Client: How can a small binder cover a surface where greasy and aromatic side chains lie among charged ones? That is the problem posed by this helix-hairpin-helix domain-containing protein from Metamycoplasma.

The target sequence is: MTLYKIGKIINIDKDYVIFENNDVGELINIPDVKRFKEGETRKIFISSIENEYTKTTYGFEDIKELILFEDLISLQGIGPKKAMLLLNNGWKTIANWLADNYRDKIHSITYISPRAWGDISDYYSKKYQKWVENNFDPRLNNYWGTSWNNE

The starting 86-residue minibinder is: SEDERELERILRRAEGMSNEEAAPYLFGKLWKAMFLARVVSAELQVFPLGEEEAERKRRRLAVLKEVAPRLFAAGERRRRAYRAEQ

Here is the predicted structure of the unmutated complex.
């Protein structure tokens, strides 16, 4: 798994950059591309989503933005394209909307019905319960979670 | 710690809210605590941190792991109380 790449921004388009690393040019889908300028050398955090036929690479300025992207695509009805649409508003804004439970703002951007979202608070209380269950059985610990009671 | 002081501010503010308002407020703060815990955990795994910085992050992660259950319990209590009002 590639977590980040360091390279040069060769070209910027509406929703992606051409990124050169080790003499290889790569198209990276990036939200809010106005943050970048051609000619810069940048560290870009990577999430690659692939199936048998395609590999799509998503890039982010900050590891927190990468983690938020992964949270967003875990929500029912939000795939990578809708997550990128949200993140175009600035990832800190989206994080605050989630923390303050501003479902109407998210729905206005993604056009996902409020019922399909459910209560974001209810969703995260269920994720918390699963995280606790995994930590009570050390054989089920996952990469992003740590044991609440191991020590 | 700052996370514990923030928890106390959150719980105090929730005391002034109705059950209908408090439950989603507290679950939003639960999400934030879980998000921060994932961020700190990722930083510990993937960055070449000095020992002092790594120890600070481990301590913060431990505090966040204590804060989250308290937010969950508070949120559930207010959610159940609201259902009883209906």
């Amino acid at each position: 798994m590639t977590l980040y790449k360091i390279g040069k921004i060769i070209n910027i388009d509406k929703d992606y950059v051409i990124f050169e690393n080790n003499d290889v040019g790569e198209l990276i889908n990036i939200p809010d591309v106005k943050r970048f300028k051609e000619g810069e050398t940048r560290k870009i955090f990577i999430s690659s989503i692939e199936n048998e036929y395609t590999k799509t690479t998503y890039g982010f300025e900050d590891i927190k933005e990468l983690i938020l992207f992964e949270d967003l695509i875990s929500l029912q009805g939000i795939g990578p394209k809708k997550a990128m649409l949200l993140l175009n508003n600035g990832w800190k804004t989206i994080a605050n909307w989630l923390a303050d439970n501003y479902r109407d703002k998210i729905h206005s951007i993604t056009y996902i019905s409020p019922r399909a979202w459910g209560d974001i608070s209810d969703y995260y209380s269920k994720k918390y319960q699963k995280w606790v269950e995994n930590n009570f059985d050390p054989r089920l610990n996952n990469y992003w979670g740590t044991s609440w009671n191991n020590e | 710690s700052e996370d514990e002081r923030e928890l106390e501010r959150i719980l105090r503010r929730a005391e002034g809210m109705s059950n209908e308002e408090a439950a989603p407020y507290l679950f939003g703060k639960l999400w934030k605590a879980m998000f921060l815990a994932r961020v700190v955990s990722a930083e510990l795994q993937v960055f070449p941190l000095g020992e002092e910085e790594a120890e600070r992050k481990r301590r913060r992660l431990a505090v966040l792991k204590e804060v989250a259950p308290r937010l969950f319990a508070a949120g559930e209590r207010r959610r159940r109380a609201y259902r009883a009002e209906q």

Consultant: It has to bury the nonpolar patches while leaving nearby charges with partners or water. All structures and effects here are computed, not measured, by comparing predicted interfaces. Mutations are in the binder, and each design is compared with its parent, the best so far.

Client: What is the net effect of L30→F on binding?

Consultant: A large predicted loss. L30, in the binder's second helix, rests against target Y128. With phenylalanine there is no reliable pose, so perhaps the space suits a flexible leucine better than a rigid ring.

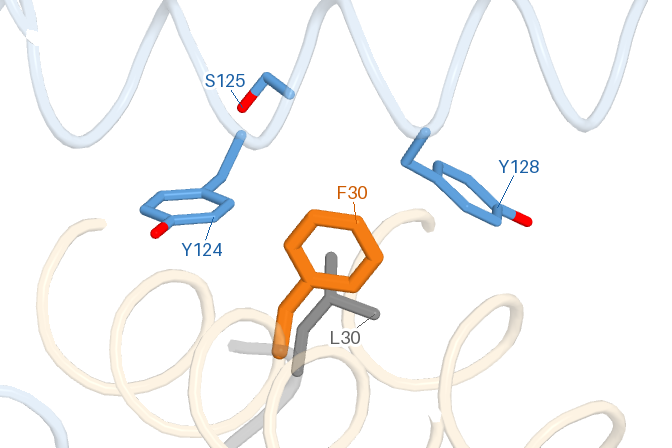
L30→F near target Y124, S125 and Y128, with the old side chain gray, the new one orange and target residues blue. Each close-up shows one of several predicted models, with close polar atoms joined by dashes; some don't hold up in repeat predictions, and the text doesn't count them.

Client: Does combining G28→I, W31→M and P69→F improve or worsen binding?

Consultant: It worsens predicted binding greatly, leaving no dependable placement. In the parent, G28 grazes target L98 and A99, W31 lies against target L68, A95, L98, A99 and Y124, and P69 in helix 3 meets target Y128. Losing tryptophan's broad ring is a plausible cause, but the mutations aren't separated.

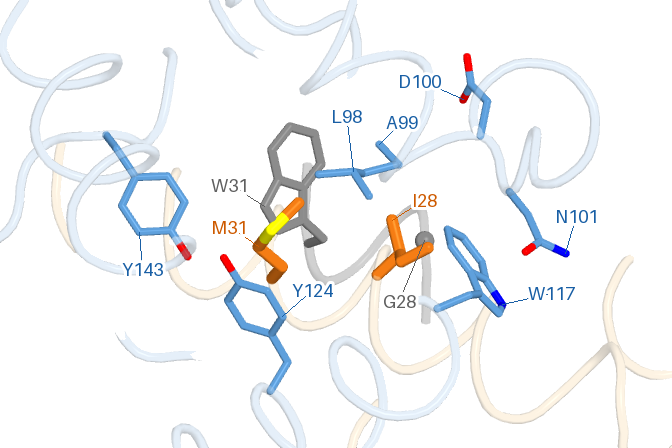
W31→M and G28→I near target L98, A99, W117 and Y124.

Client: Does the design with F27→H, A42→G and F72→L show enhanced affinity?

Consultant: No, predicted affinity is much diminished, and the pose is uncertain. Binder F27 normally covers target S121 and S125, F72 covers target S125 and Y128, and A42 just brushes target I63 and I67. Replacing both phenyl rings may weaken that cover, while glycine may loosen helix 2.

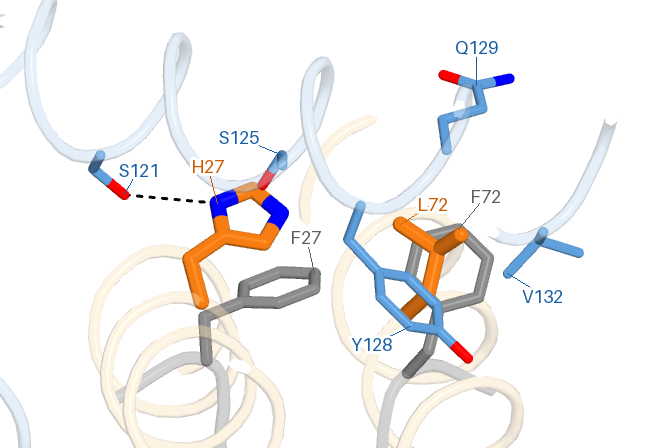
F72→L and F27→H near target S121, S125 and Y128.

Client: I only have budget for improvements. Does W31→V with V46→F and R79→H qualify?

Consultant: It doesn't; predicted binding falls steeply, with no trustworthy pose. Valine lacks W31's size and its hydrogen bond to target Y124. Histidine is unlikely to keep R79's salt bridge with target D122, and phenylalanine adds bulk where V46 meets target L3. Any of these could contribute.

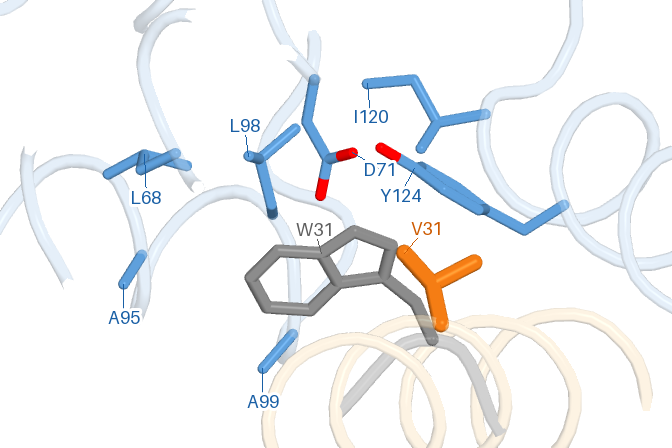
W31→V, laid onto the parent's pose, near target L68, A95, L98 and Y124.

Client: Would F35→T disrupt binding?

Consultant: Yes, severely, in the prediction. Binder F35 sits against target K64, I67 and L68, and the mutant finds no convincing position. A short polar side chain probably cannot replace the ring on this largely greasy patch.

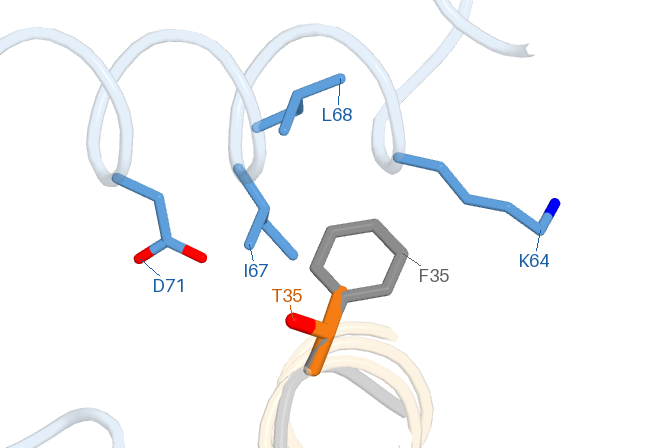
F35→T, laid onto the parent's pose, near target K64, I67 and L68.

Client: Can I order V39→Y, F47→W and P69→V together without losing binding?

Consultant: No, expect a large drop. Binder V39 fits against target K64 and I67, loop residue F47 against target F45 and I63, and P69 against target Y128. Two larger rings might crowd the interface, but without a credible pose the cause stays open.

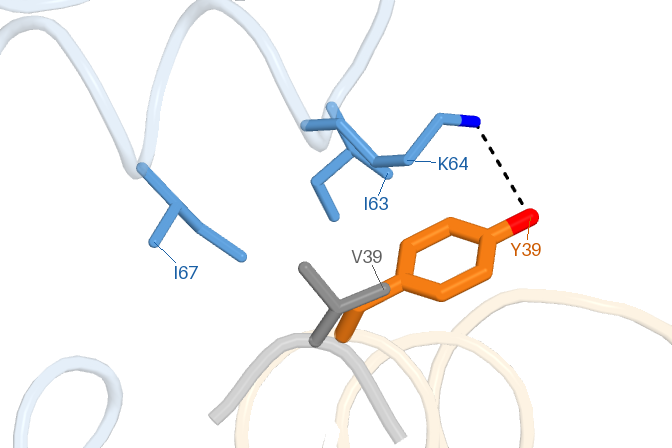
V39→Y near target I63, K64 and I67.

Client: What does P24→L do to binding overall?

Consultant: No net effect is predicted. P24, in helix 2, hardly reaches target N101 and S121. Leucine meets target I120 and gains a backbone hydrogen bond to target N101, while binder Q45 loses its packing with target Y143. These may offset each other, and the parent stays.

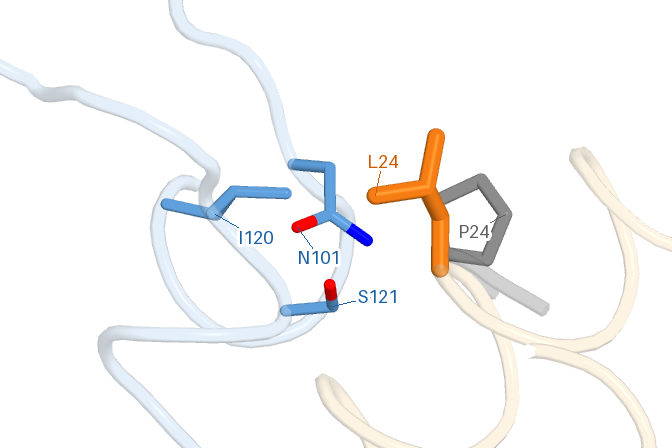
P24→L near target N101, I120 and S121.

Client: Is binding better or worse with P24→A, L30→Q and S41→N?

Consultant: Far worse, as modelled, with no settled pose. Binder P24 and S41 have only glancing contacts, the latter with target W144. I suspect the polar glutamine replacing L30 against target Y128, though it isn't tested alone.

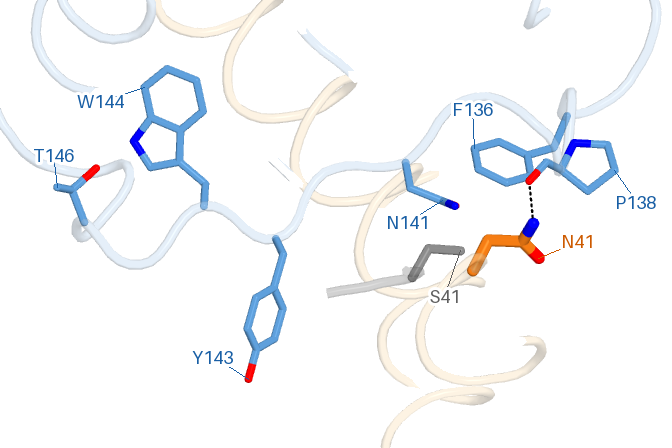
S41→N near target F136, P138, Y143 and W144.

Client: Does R38→F enhance affinity?

Consultant: No, computed affinity falls sharply and the placement becomes unreliable. Binder R38 lays its chain against target I67 and forms a salt bridge with target D71. Phenylalanine offers nonpolar surface but no charge, probably leaving that aspartate without a partner.

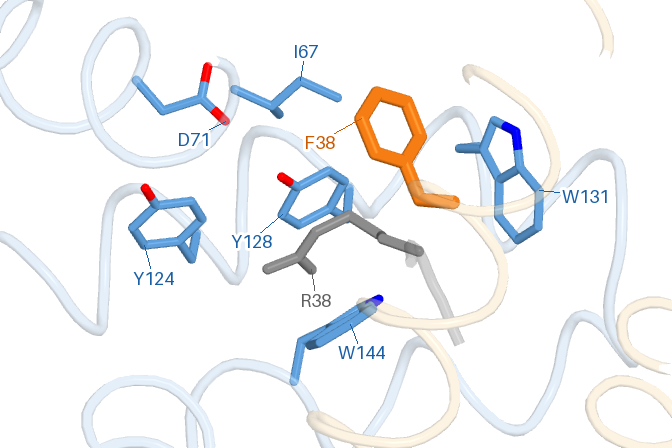
R38→F near target I67, D71 and W131.

Client: Does P69→R earn a place in my budget?

Consultant: It does; predicted binding goes up, and this becomes the parent. Arginine only grazes target Y128, where proline packed, so its own contacts don't explain the gain. Elsewhere, binder P24 gains contacts with target N101 and I120, and binder W31 with target W148, suggesting a shift in how the binder sits.

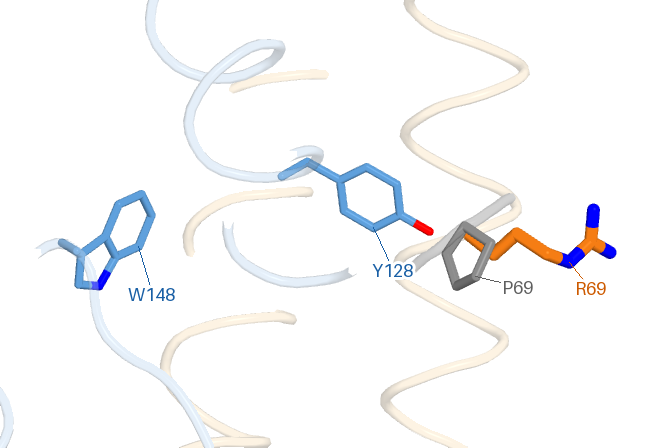
P69→R near target Y128 and W148.

Client: Would F35→Y, Q45→E and R69→P together disrupt binding?

Consultant: Yes, predicted binding weakens. Y35 keeps target I67 and L68 and hydrogen-bonds to the backbone of target K64, but loses the parent's contact with target W91. E45 only skims target Y143, and binder A68 and F72 lose contact with target Y128 and Q129, respectively. The design also undoes the previous gain, so tyrosine can't be singled out.

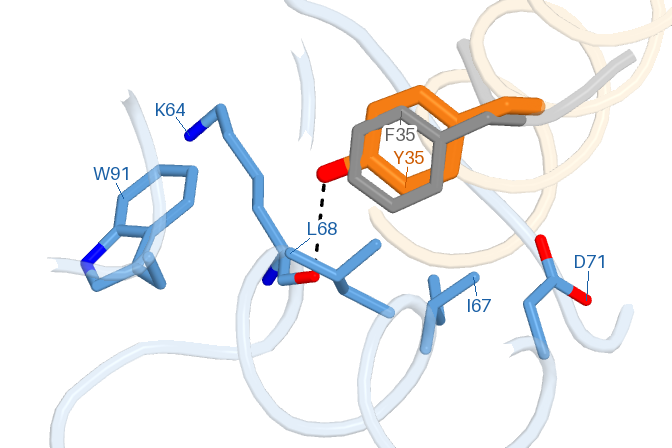
F35→Y near target K64, I67, L68 and W91.

Client: Can I order F47→Y without worrying about binding?

Consultant: Yes, binding is expected to improve, and it carries forward. Either ring in this binder loop lies against target F45 and I63. The added hydroxyl may suit the polar surroundings, but the contacts are unchanged and don't establish why.

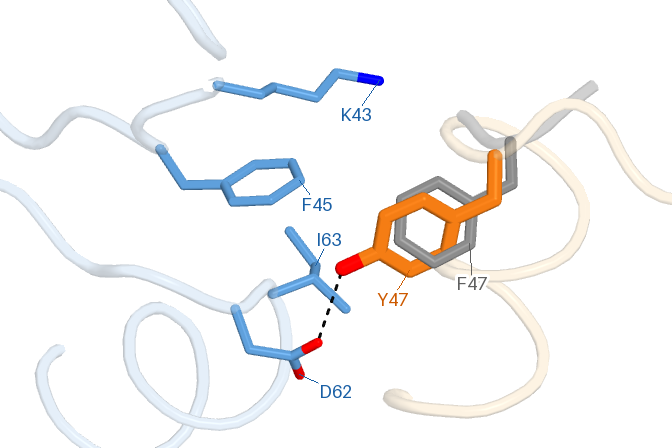
F47→Y, with the old binder laid onto the new pose, near target K43, F45, D62 and I63.

Client: What is the net effect of F35→Y, S41→G and Q45→R?

Consultant: A predicted loss. Y35 again trades target W91 for a hydrogen bond to the backbone of target K64, and R45 gives up target Y143. Binder position 41 has no lasting contact either way. Target W148 loses binder M34 and R38 but gains binder K65. Tyrosine at 35 now appears in two weaker designs, though never alone.

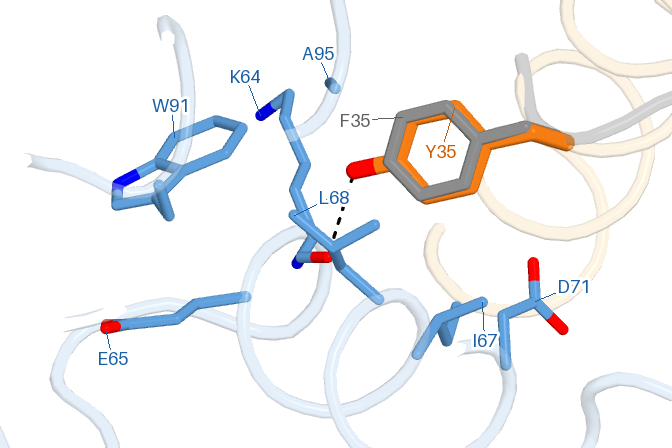
F35→Y near target K64, L68, D71 and W91.

Client: Does A68→P help or hurt?

Consultant: Neither; it looks neutral in the prediction, so the parent stays. Both residues, in binder helix 3, contact target Y128 and W131. Binder Y47 gains a hydrogen bond to the backbone of target I63, while binder A37 loses target W131, perhaps an even trade.

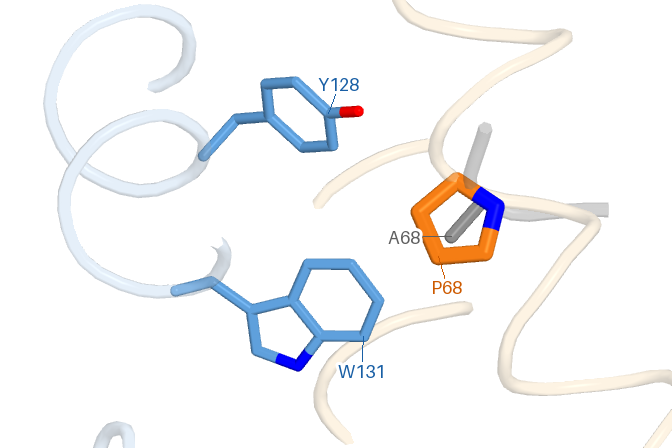
A68→P near target Y128 and W131.

Client: Is affinity enhanced by G28→F, K29→R and A68→P together?

Consultant: Yes, predicted affinity rises, and all three carry forward. Where glycine scarcely reached the target, F28 nestles against target L98, A99, N101, W117, I120 and Y124. R29 preserves the salt bridge with target D100, and P68 keeps alanine's contacts. Since A68→P was neutral alone, filling that mostly hydrophobic hollow is the likeliest explanation, although R29 may contribute.

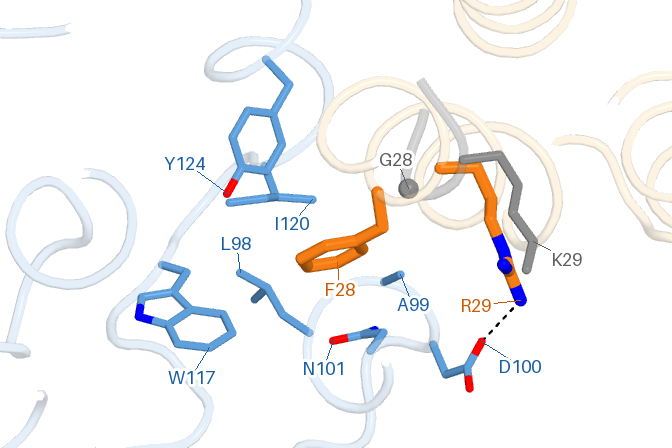
G28→F and K29→R near target L98, D100, W117, I120 and Y124.

Client: Does F35→M qualify for my budget?

Consultant: It doesn't; modelled binding drops heavily, and no clear pose remains. The parent's F35 contacts target I67, L68 and W91. Methionine is nonpolar too, so the patch seems to need a flat ring's shape as well as its greasiness.

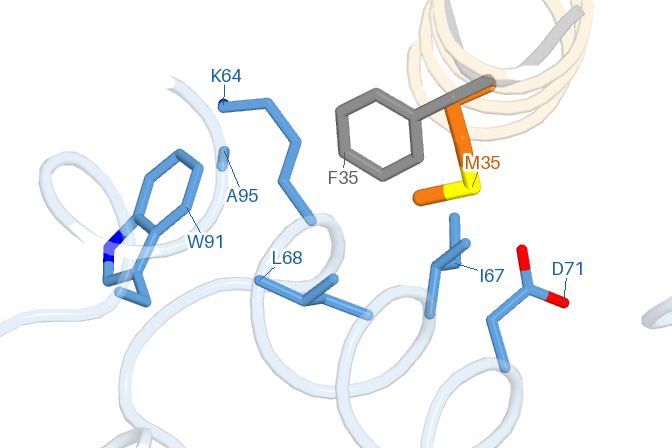
F35→M near target I67, L68 and W91.

Client: Would F28→L, F35→M and E76→D disrupt binding?

Consultant: Yes, the predicted loss is large, without a dependable pose. Leucine offers less surface than F28 to the hollow by target W117, and the shorter aspartate may miss E76's hydrogen bond to target S125. But F35→M alone already causes a large loss, so this says little about the other two.

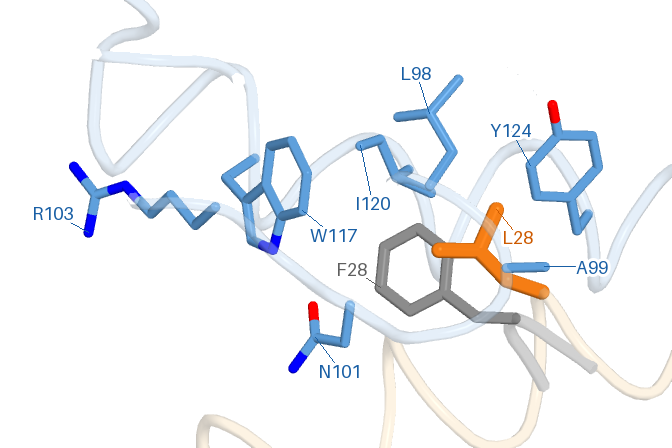
F28→L near target L98, W117, I120 and Y124.

Client: Which design is best overall?

Consultant: The one carrying G28→F, K29→R, F47→Y, A68→P and P69→R. It is predicted to bind far better than the start, with a confidently modelled interface.

Its sequence is: SEDERELERILRRAEGMSNEEAAPYLFFRLWKAMFLARVVSAELQVYPLGEEEAERKRRRLAVLKEVPRRLFAAGERRRRAYRAEQ

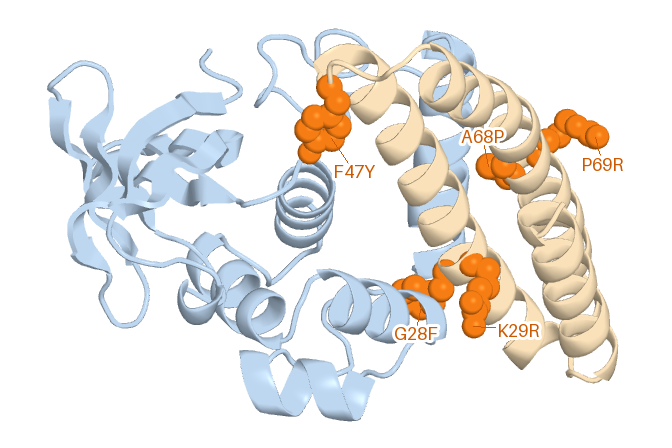
The whole final complex, with the target pale blue, the binder pale orange and side chains that differ from the start as orange spheres.

Client: So what does this target want from a binder?

Consultant: The predictions favor a hydrophobic face on binder helix 2: F28 in the hollow by target W117 and I120, W31 against target L68, L98 and Y124, F35 against target I67, L68 and W91, and L30 on target Y128. Binder F27 and F72 add cover around target S125. Single mutations support L30 and F35; the evidence for the others comes from combinations and contacts.

Around that face, they favor positive side chains at binder 29, 38 and 79, paired with target D100, D71 and D122. Arginine at binder 69 helps for unclear reasons. So does tyrosine at binder 47, which in the final model lies on target F45 and hydrogen-bonds to target D62 and the backbone of target I63.

They argue against a ring at binder 30, swapping R38's charge for a ring, and threonine or methionine at 35. More tentatively, avoid shrinking W31 or adding a hydroxyl to F35.